# Swapping side chains on a minibinder for a bacterial deaminase

The surface this binder covered was built around an exposed loop, with a proline among polar residues and a helical patch of valines and tyrosine beside it. It belonged to a CMP/dCMP-type deaminase domain-containing protein from Pseudomonadota.

Target sequence: MTSRHDQYGMDEARVSQRYSKDPSTQVGCAIIGPGGEVRAKGRNGFPRGCRDDVEIYVDRPRKHLRVTHAEANAVAAAARVGTPLAGSTAYVTAPCCSQCAALLIQAGIVRVVWPAGAELRADWAASAAEARTLFIEAGVQFEELDYAF

Starting minibinder, 94 residues: GSEEIKKYLDEALEIAKELLKEIDEDPEDRRPVYVLEYYVLALKSGNKEPIKEMFEDIGAAKVEKELDELIKNYPDSENAKKAKEVFEKLVGLL

Computed backbone of the complex, before any changes:
């Protein structure tokens, strides 16, 4: 994809990001097919129908047990309606964690793009580093995009 | 902590509830209120340090920035102005 197409894909991910209710960390994901069509979108949060007030986000251990990442929500949205994802590019507004990288690989995603310059705390940085290793092993391309939010 | 700190913590949460009645349900418009609630609830639970998050710490400075943005976007809201006043008093006691 050209840089212009990547800017568009990240714009779609950013739109999803804005719907996150997390007070501190908002992440969006858009999965774009080879023809440029949006196939799925997601944002981080708690599952639909579940309690999602700020009190739960403050209880950090509970938040981590309940939260679903933007990438996982995008894949789940596609699964819910039967939309194929194989061959697609995933745009995420933050670097993938290792578990989401595994999920994207298993969904047939062939390329992942996130904004350049993210400074991550150590625990997240380690997960993001393992995500990159998984992408390399699986033959999934990944790129950092010079993107202005 | 002091009875005065507890009073302002409770007052900040009450104002946040009133603000959510005034502000559209779009999470982006409500972000400043969510950030205020997040920080105040963490203080109530005993966490006196800035909240370590993925990209940035959520401390008093972040909350103040969000409340300034709220006032800018809702200049007629007396509750937005009061939230900032109460928060400043709270921070001054910490």
């Amino acid at each position: 994809m050209t840089s212009r197409h990547d800017q568009y894909g990240m714009d779609e991910a950013r739109v999803s990001q804005r719907y996150s209710k997390d007070p501190s960390t908002q992440v969006g994901c858009a999965i774009i097919g080879p023809g440029g069509e949006v196939r799925a979108k997601g944002r981080n949060g708690f599952p639909r129908g579940c309690r999602d007030d700020v009190e739960i986000y403050v209880d950090r251990p509970r938040k981590h047990l309940r939260v679903t990442h933007a990438e996982a929500n995008a894949v789940a949205a596609a699964a819910r309606v039967g939309t194929p994802l194989a061959g697609s590019t995933a745009y995420v507004t933050a670097p993938c964690c290792s578990q989401c990288a595994a999920l994207l690989i298993q969904a047939g995603i062939v390329r992942v793009v996130w904004p350049a310059g993210a400074e991550l705390r150590a625990d997240w940085a380690a997960s993001a580093a393992e995500a990159r290793t998984l992408f390399i092993e699986a033959g999934v391309q990944f790129e950092e995009l010079d993107y202005a939010f | 902590g002091s009875e005065e700190i507890k009073k302002y913590l409770d007052e900040a949460l009450e104002i946040a509830k009133e603000l959510l009645k005034e502000i559209d349900e779009d999470p982006e418009d409500r972000r400043p209120v969510y950030v205020l609630e997040y920080y105040v609830l963490a203080l109530k639970s005993g966490n006196k340090e800035p909240i370590k998050e993925m990209f940035e710490d959520i401390g008093a400075a972040k909350v103040e920035k969000e409340l300034d943005e709220l006032i800018k976007n809702y200049p007629d809201s007396e509750n937005a102005k009061k939230a900032k006043e109460v928060f400043e008093k709270l921070v001054g006691l910490l």

The binder's second helix lay across the target's S20–Q26 loop and V54–V58 patch, while its third helix reached target R60 and the region around L120. A script chose the swaps and applied them to the running best. All structures and binding effects here were computed, and none was measured in an experiment.

## 1. R31Y

Binder R31 hydrogen-bonded to the backbone of target S20 and D22 and rested against P23 and Q26. Judged against the starting design, the R31Y mutant's predicted hold was far looser. It could not be placed reliably, perhaps because arginine's bonds had been anchoring the helix.

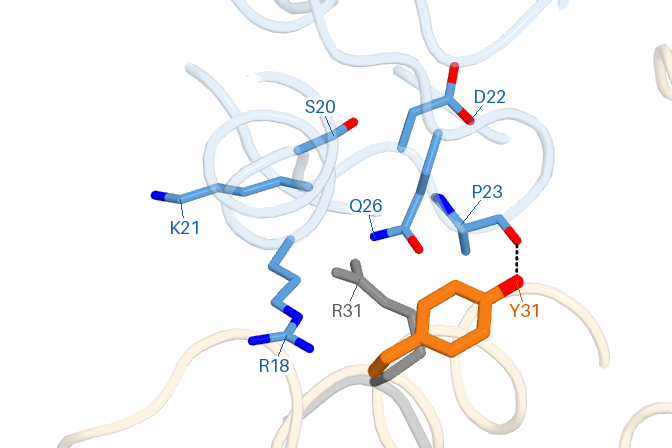
R31Y beside target S20, D22, P23 and Q26, with the old side chain gray, the new one orange and target residues blue. Here and below, any dashes link polar atoms that lie close in one sampled model; a bond that most other predictions lack is treated as absent in the text.

## 2. R31M and V35T

This mutant replaced the same arginine along with binder V35, which grazed target P23. The pair conferred much weaker predicted binding than the start, and no dependable arrangement emerged. Methionine cannot donate arginine's hydrogen bonds, though the more polar threonine may also have contributed.

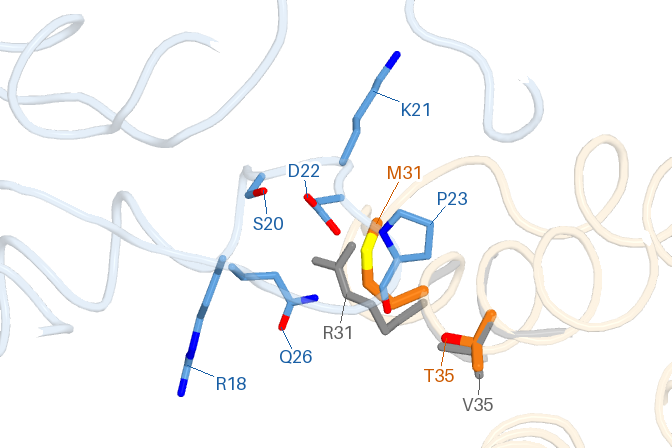
R31M and V35T, laid onto the earlier pose, near target S20, D22, P23 and Q26.

## 3. Y34R

Binder Y34 lay against target P23 and V54. Compared with the running best, Y34R was predicted to roughly preserve affinity, and it was not kept. The arginine still met V54 and bonded to the backbone of target K21 and D52, while binder E28 gained a salt bridge to target R18. However, binder R31 lost its bond to target D22, possibly offsetting those gains.

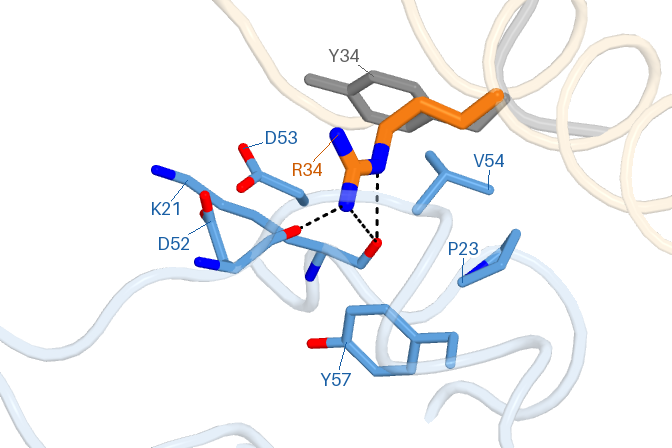
Y34R with target K21, P23, D52 and V54.

## 4. Y38F

Binder Y38 nestled among target P23, S24, V54, Y57 and V58. Introducing Y38F raised predicted binding, making this mutant the running best. The ring kept the same neighbors, while binder I51 gained contact with target R60 and binder E53 lost a backbone bond to target R121. This largely nonpolar site probably favored a ring with no hydroxyl to pull away from water.

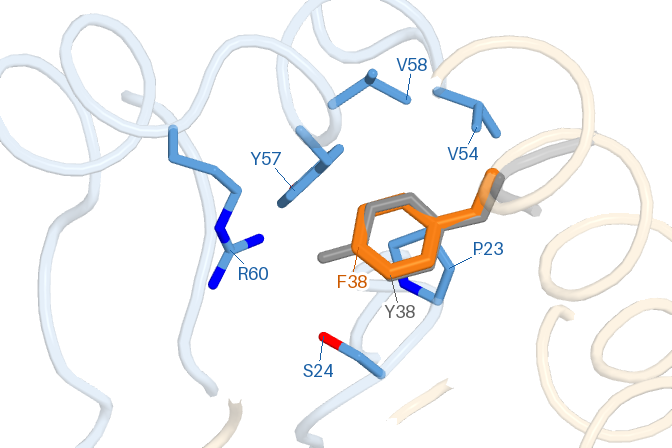
Y38F among target P23, S24, V54, Y57 and V58.

## 5. R31Y

With F38 in place, tyrosine again replaced binder R31, which still bonded to the backbone of target S20 and D22. The computed verdict was impaired binding. The mutant had no trustworthy placement, again suggesting that tyrosine by itself could not make up for the arginine.

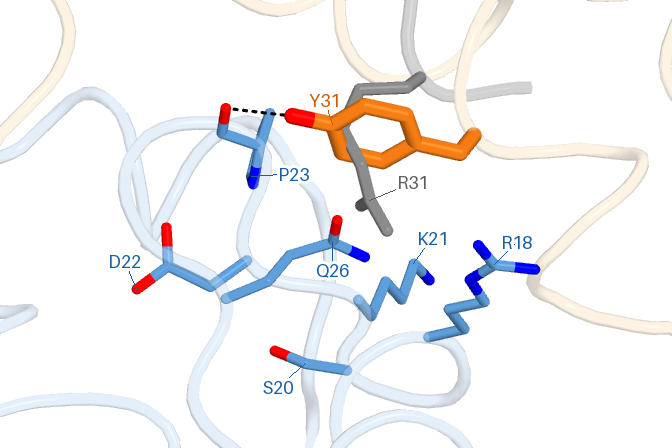
R31Y alongside target S20, K21, D22 and P23.

## 6. F38Y and F55Y

Binder F38 sat between the target's loop and valine patch, and binder F55 touched target A94, A118 and L120. Making both tyrosine was a predicted regression from the running best. Y38 gained a hydrogen bond to target R60, and Y55 lost touch with target A94. Undoing Y38F could explain the decline despite the added bond, but F55Y was never tested alone.

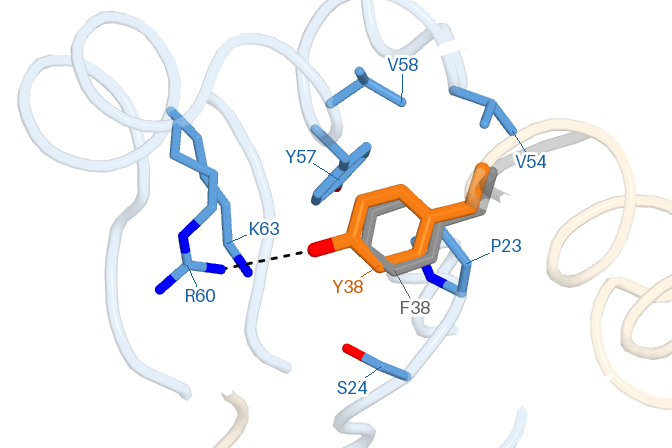
F38Y with target P23, V54, Y57, V58 and R60.

## 7. R31W and L41H

Binder R31 held the target loop, while binder L41 covered target V54, E55 and V58. With both swapped, the modelled grip was far looser than that of the running best, and the binder's position was uncertain. Bulky tryptophan may have fitted the loop poorly, or polar histidine may have been a poor partner for the valines.

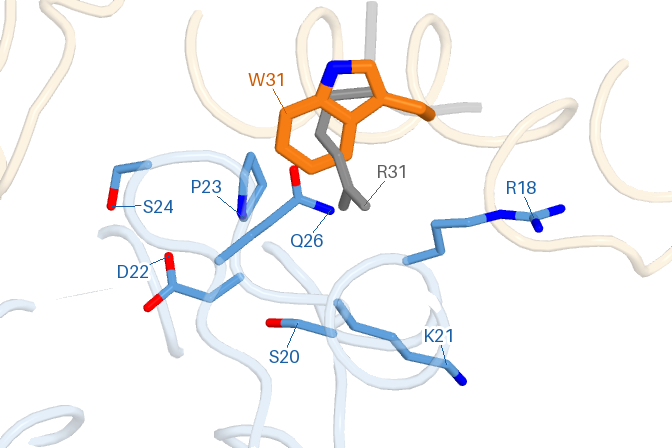
R31W near target S20, D22, P23 and Q26.

## 8. P27L and M54Y

Binder P27 leaned on target Y19. Binder M54 contacted target T25, L120 and W124, and its backbone bonded to that of R121. Together the swaps conferred greatly diminished predicted binding, leaving no reliable complex to inspect. Losing proline's rigidity or crowding in a tyrosine could each have been responsible.

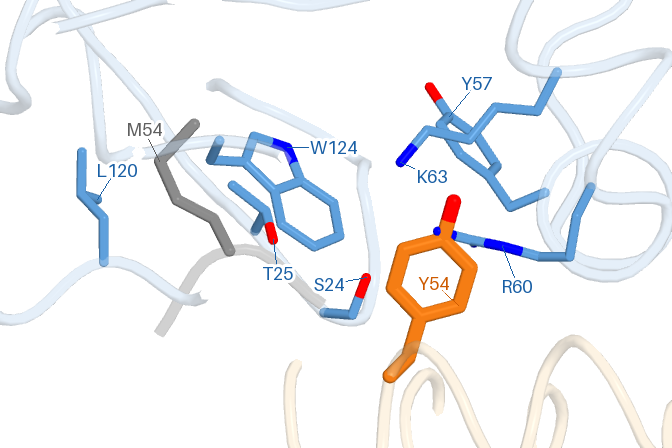
M54Y, laid onto the earlier pose, among target T25, L120 and W124.

## 9. D26N and E37D

Binder D26 brushed target R18, and binder E37 rested on target V54. Compared with the running best, this mutant was predicted to reduce affinity sharply, and its placement was unclear. Aspartate is shorter than glutamate and less suited to helices, which may have mattered, though the swaps were not separated.

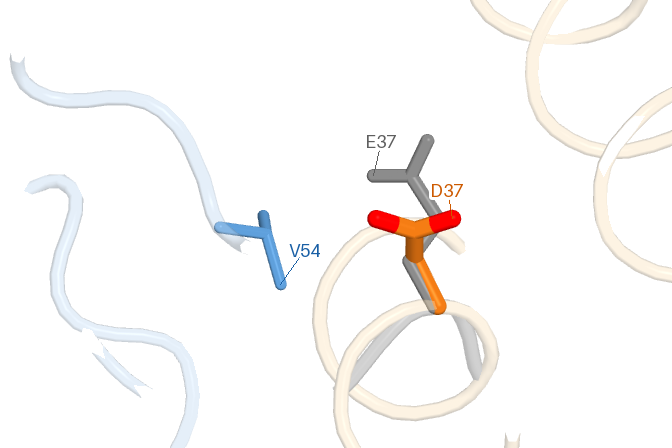
E37D, laid onto the earlier pose, beside target V54.

## 10. P27K

Here binder P27, the neighbor of target Y19, changed alone. Introducing lysine greatly lowered predicted binding and left no convincing fit. As with the earlier leucine, a flexible side chain may have been a poor substitute for proline's compact ring against that tyrosine.

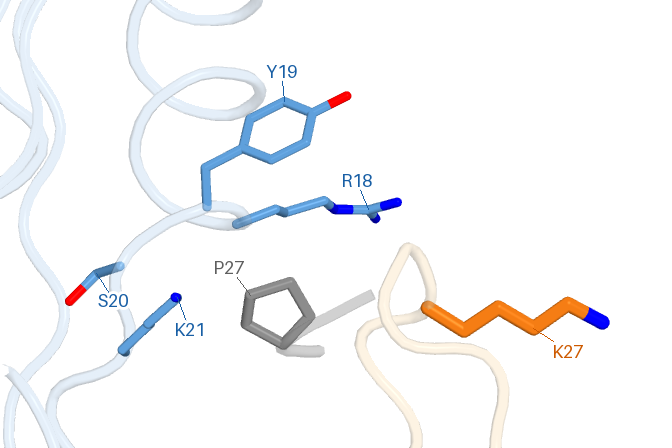
P27K, laid onto the earlier pose, near target R18, Y19 and K21.

## 11. R31Y and P50A

This mutant changed the loop-binding R31 together with binder P50, which had no lasting contact with the target. The computed verdict was improved binding, and both swaps joined F38 in the running best.

The binder shifted, and Y31 bonded to the backbone of target D22 and P23, while A50 only skimmed target V58. Binder V35 settled against target P23, and binder D57 against target S24. Since R31Y alone had hurt this same design, removing the proline may have let the third helix adjust to a position that suited tyrosine. P50A was not tried by itself.

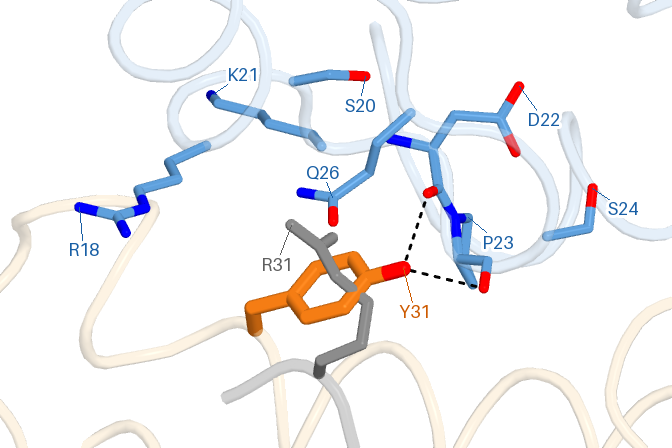
R31Y with target D22, P23, S24 and Q26.

## 12. V35S and E53V

Binder V35 now touched target P23, and binder E53 formed a salt bridge with target R60. Swapping both was a large predicted step back from the running best, with no well-defined complex. Serine offered less nonpolar surface to the proline and valine offered no polar partner to the arginine, so either could have hurt.

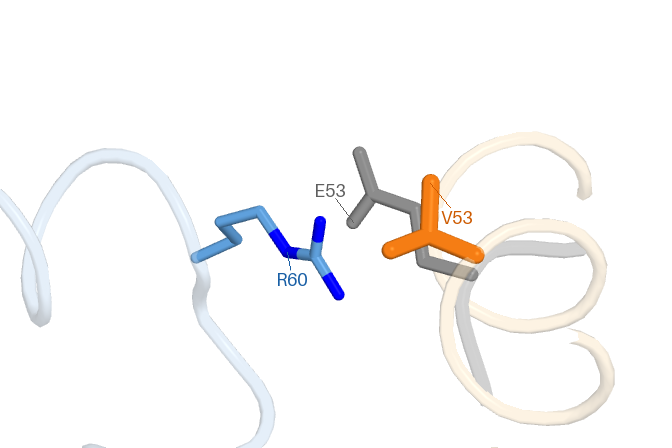
E53V, laid onto the earlier pose, beside target R60.

## 13. E53N

This time binder E53, the salt-bridge partner of target R60, changed alone. The mutant's predicted hold was firmer, and it became the running best. N53 hydrogen-bonded to R60, and binder D57 gained a hydrogen bond to target S24, though binder F38 and I58 lost contact with that serine. A shorter, neutral side chain may have let these polar groups align better.

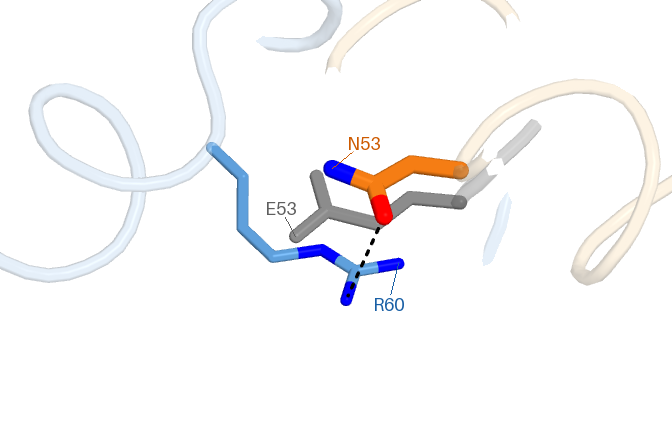
E53N next to target R60.

## 14. A42S and K62H

Binder A42 lightly touched target V58, and binder K62 reached from the fourth helix to bond with the backbone of target P23. The pair conferred far weaker predicted binding than the running best. S42 stayed near V58, but H62 made no stable contact. The binder shifted, losing the hydrogen bonds from N53 to target R60 and from D57 to target S24. Histidine plausibly lacked lysine's reach, although a role for A42S could not be excluded.

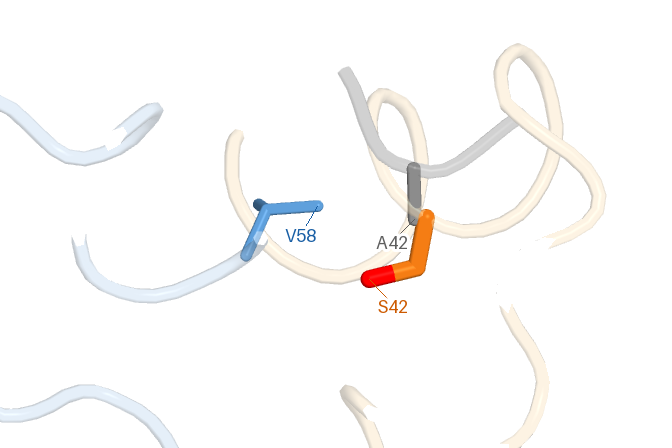
A42S next to target V58.

## 15. Y31F and A42T

Binder Y31 bonded to the backbone of target D22 and P23, while binder A42 sat at the edge of target V58. These swaps were predicted to cut affinity steeply. F31 still lay against target P23 and Q26 but made no hydrogen bonds, and T42 remained peripheral. That pointed to the missing hydroxyl, with the caveat that both mutants altering A42 fared badly.

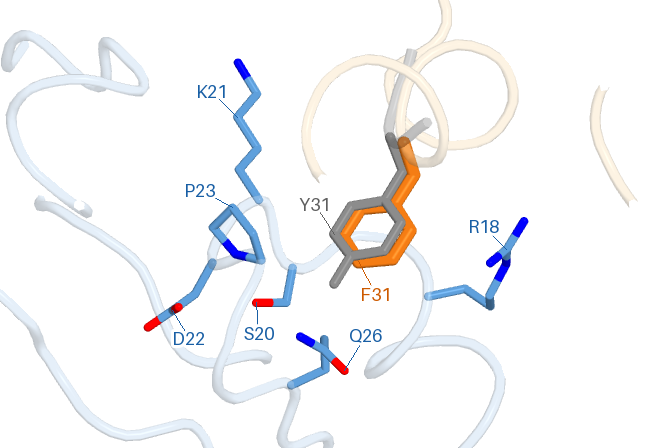
Y31F beside target D22, P23 and Q26.

## 16. D26S and E56K

Binder D26 grazed target Y19, and binder E56 had no regular partner on the target. Introducing both swaps lowered predicted binding. S26 made no lasting contact, and K56 brought a positive charge near target R121. Repulsion may have contributed, as may the loss of hydrogen bonds from binder Y31, D57 and K62 to target D22, S24 and P23, respectively.

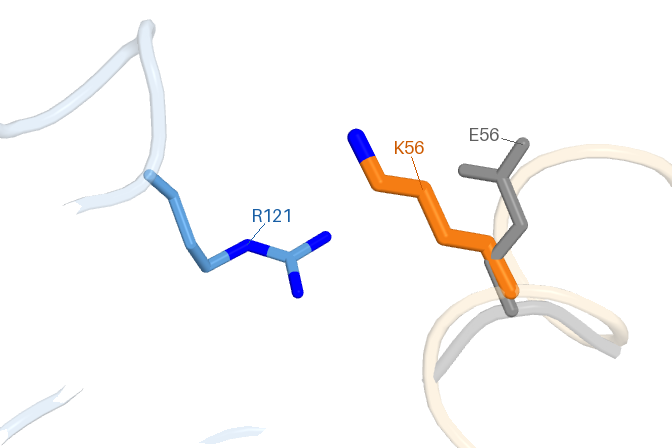
E56K near target R121.

## 17. F38L

Binder F38 pressed against target P23, V54, Y57 and V58. With leucine there, the computed verdict was severely impaired binding. L38 kept P23 and V58 but no longer reached V54 or Y57, and binder Y31 and K62 lost bonds to the target loop. Being nonpolar was apparently not enough without the ring's size and shape.

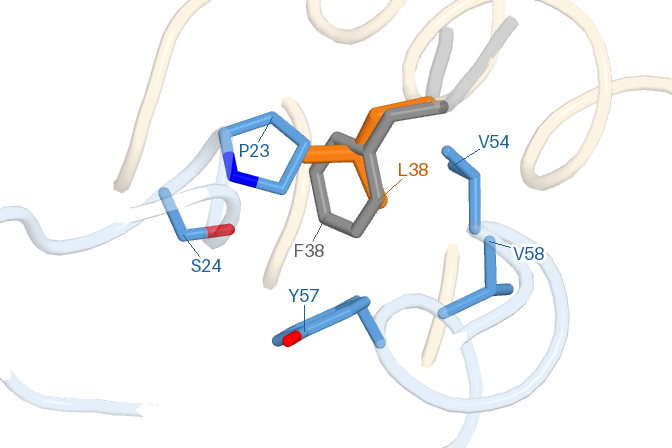
F38L among target P23, V54, Y57 and V58.

## 18. Y74F

Binder Y74 sat in a loop away from the target. Y74F brought essentially no predicted change from the running best and was not kept. Phenylalanine made no contact either, so the hydroxyl probably mattered little at this distance.

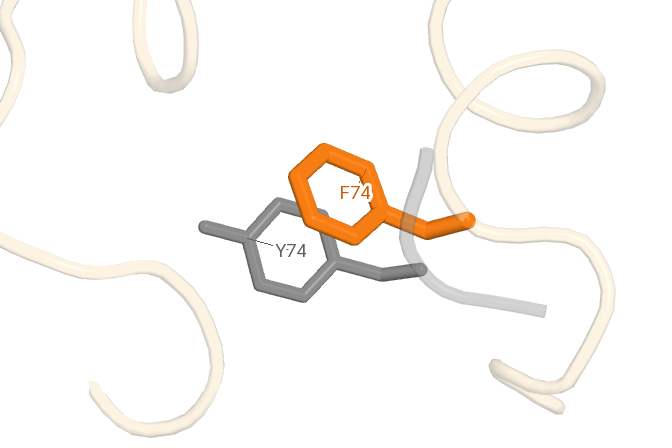
Y74F, with no target residue close enough to be drawn.

## What this target wants from a binder

The best design overall was mutant 13, carrying R31Y, Y38F, P50A and E53N. Its predicted binding was far better than that of the start, and its interface was modelled with confidence.

Final sequence: GSEEIKKYLDEALEIAKELLKEIDEDPEDRYPVYVLEFYVLALKSGNKEAIKNMFEDIGAAKVEKELDELIKNYPDSENAKKAKEVFEKLVGLL

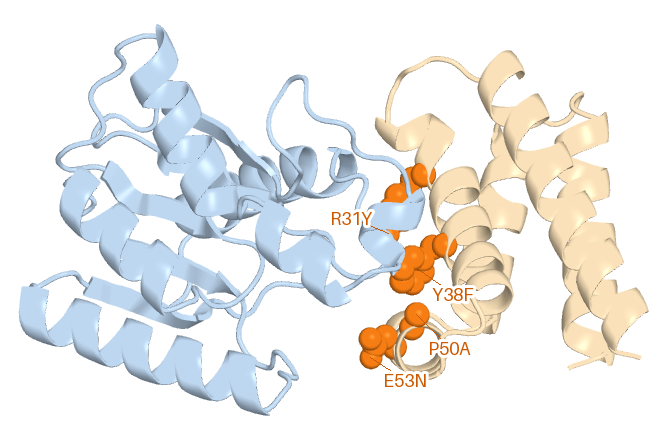
The whole final complex, with the target pale blue, the binder pale orange and side chains that differ from the start as orange spheres.

The predictions favored hydrogen-bond donors facing the backbone of the target's loop. Binder K62 supplied that chemistry, as did position 31, where tyrosine helped only alongside P50A. Between target P23 and the valine patch, they favored phenylalanine at binder position 38 over tyrosine or leucine, with nonpolar V35 and L41 on either side. Near target R60 and S24, the preferred arrangement was polar: binder N53 bonded to R60, while D57 formed a salt bridge with it and bonded to S24. At the rim, binder P27 met target Y19, and binder E28 paired with target R18.

The predictions argued against shrinking the ring at binder position 38 or replacing P27. Less certainly, because those swaps came in pairs, they also disfavored losing the backbone bonds made by positions 31 and 62, making 35, 41 or 42 polar, and adding positive charge near target R121.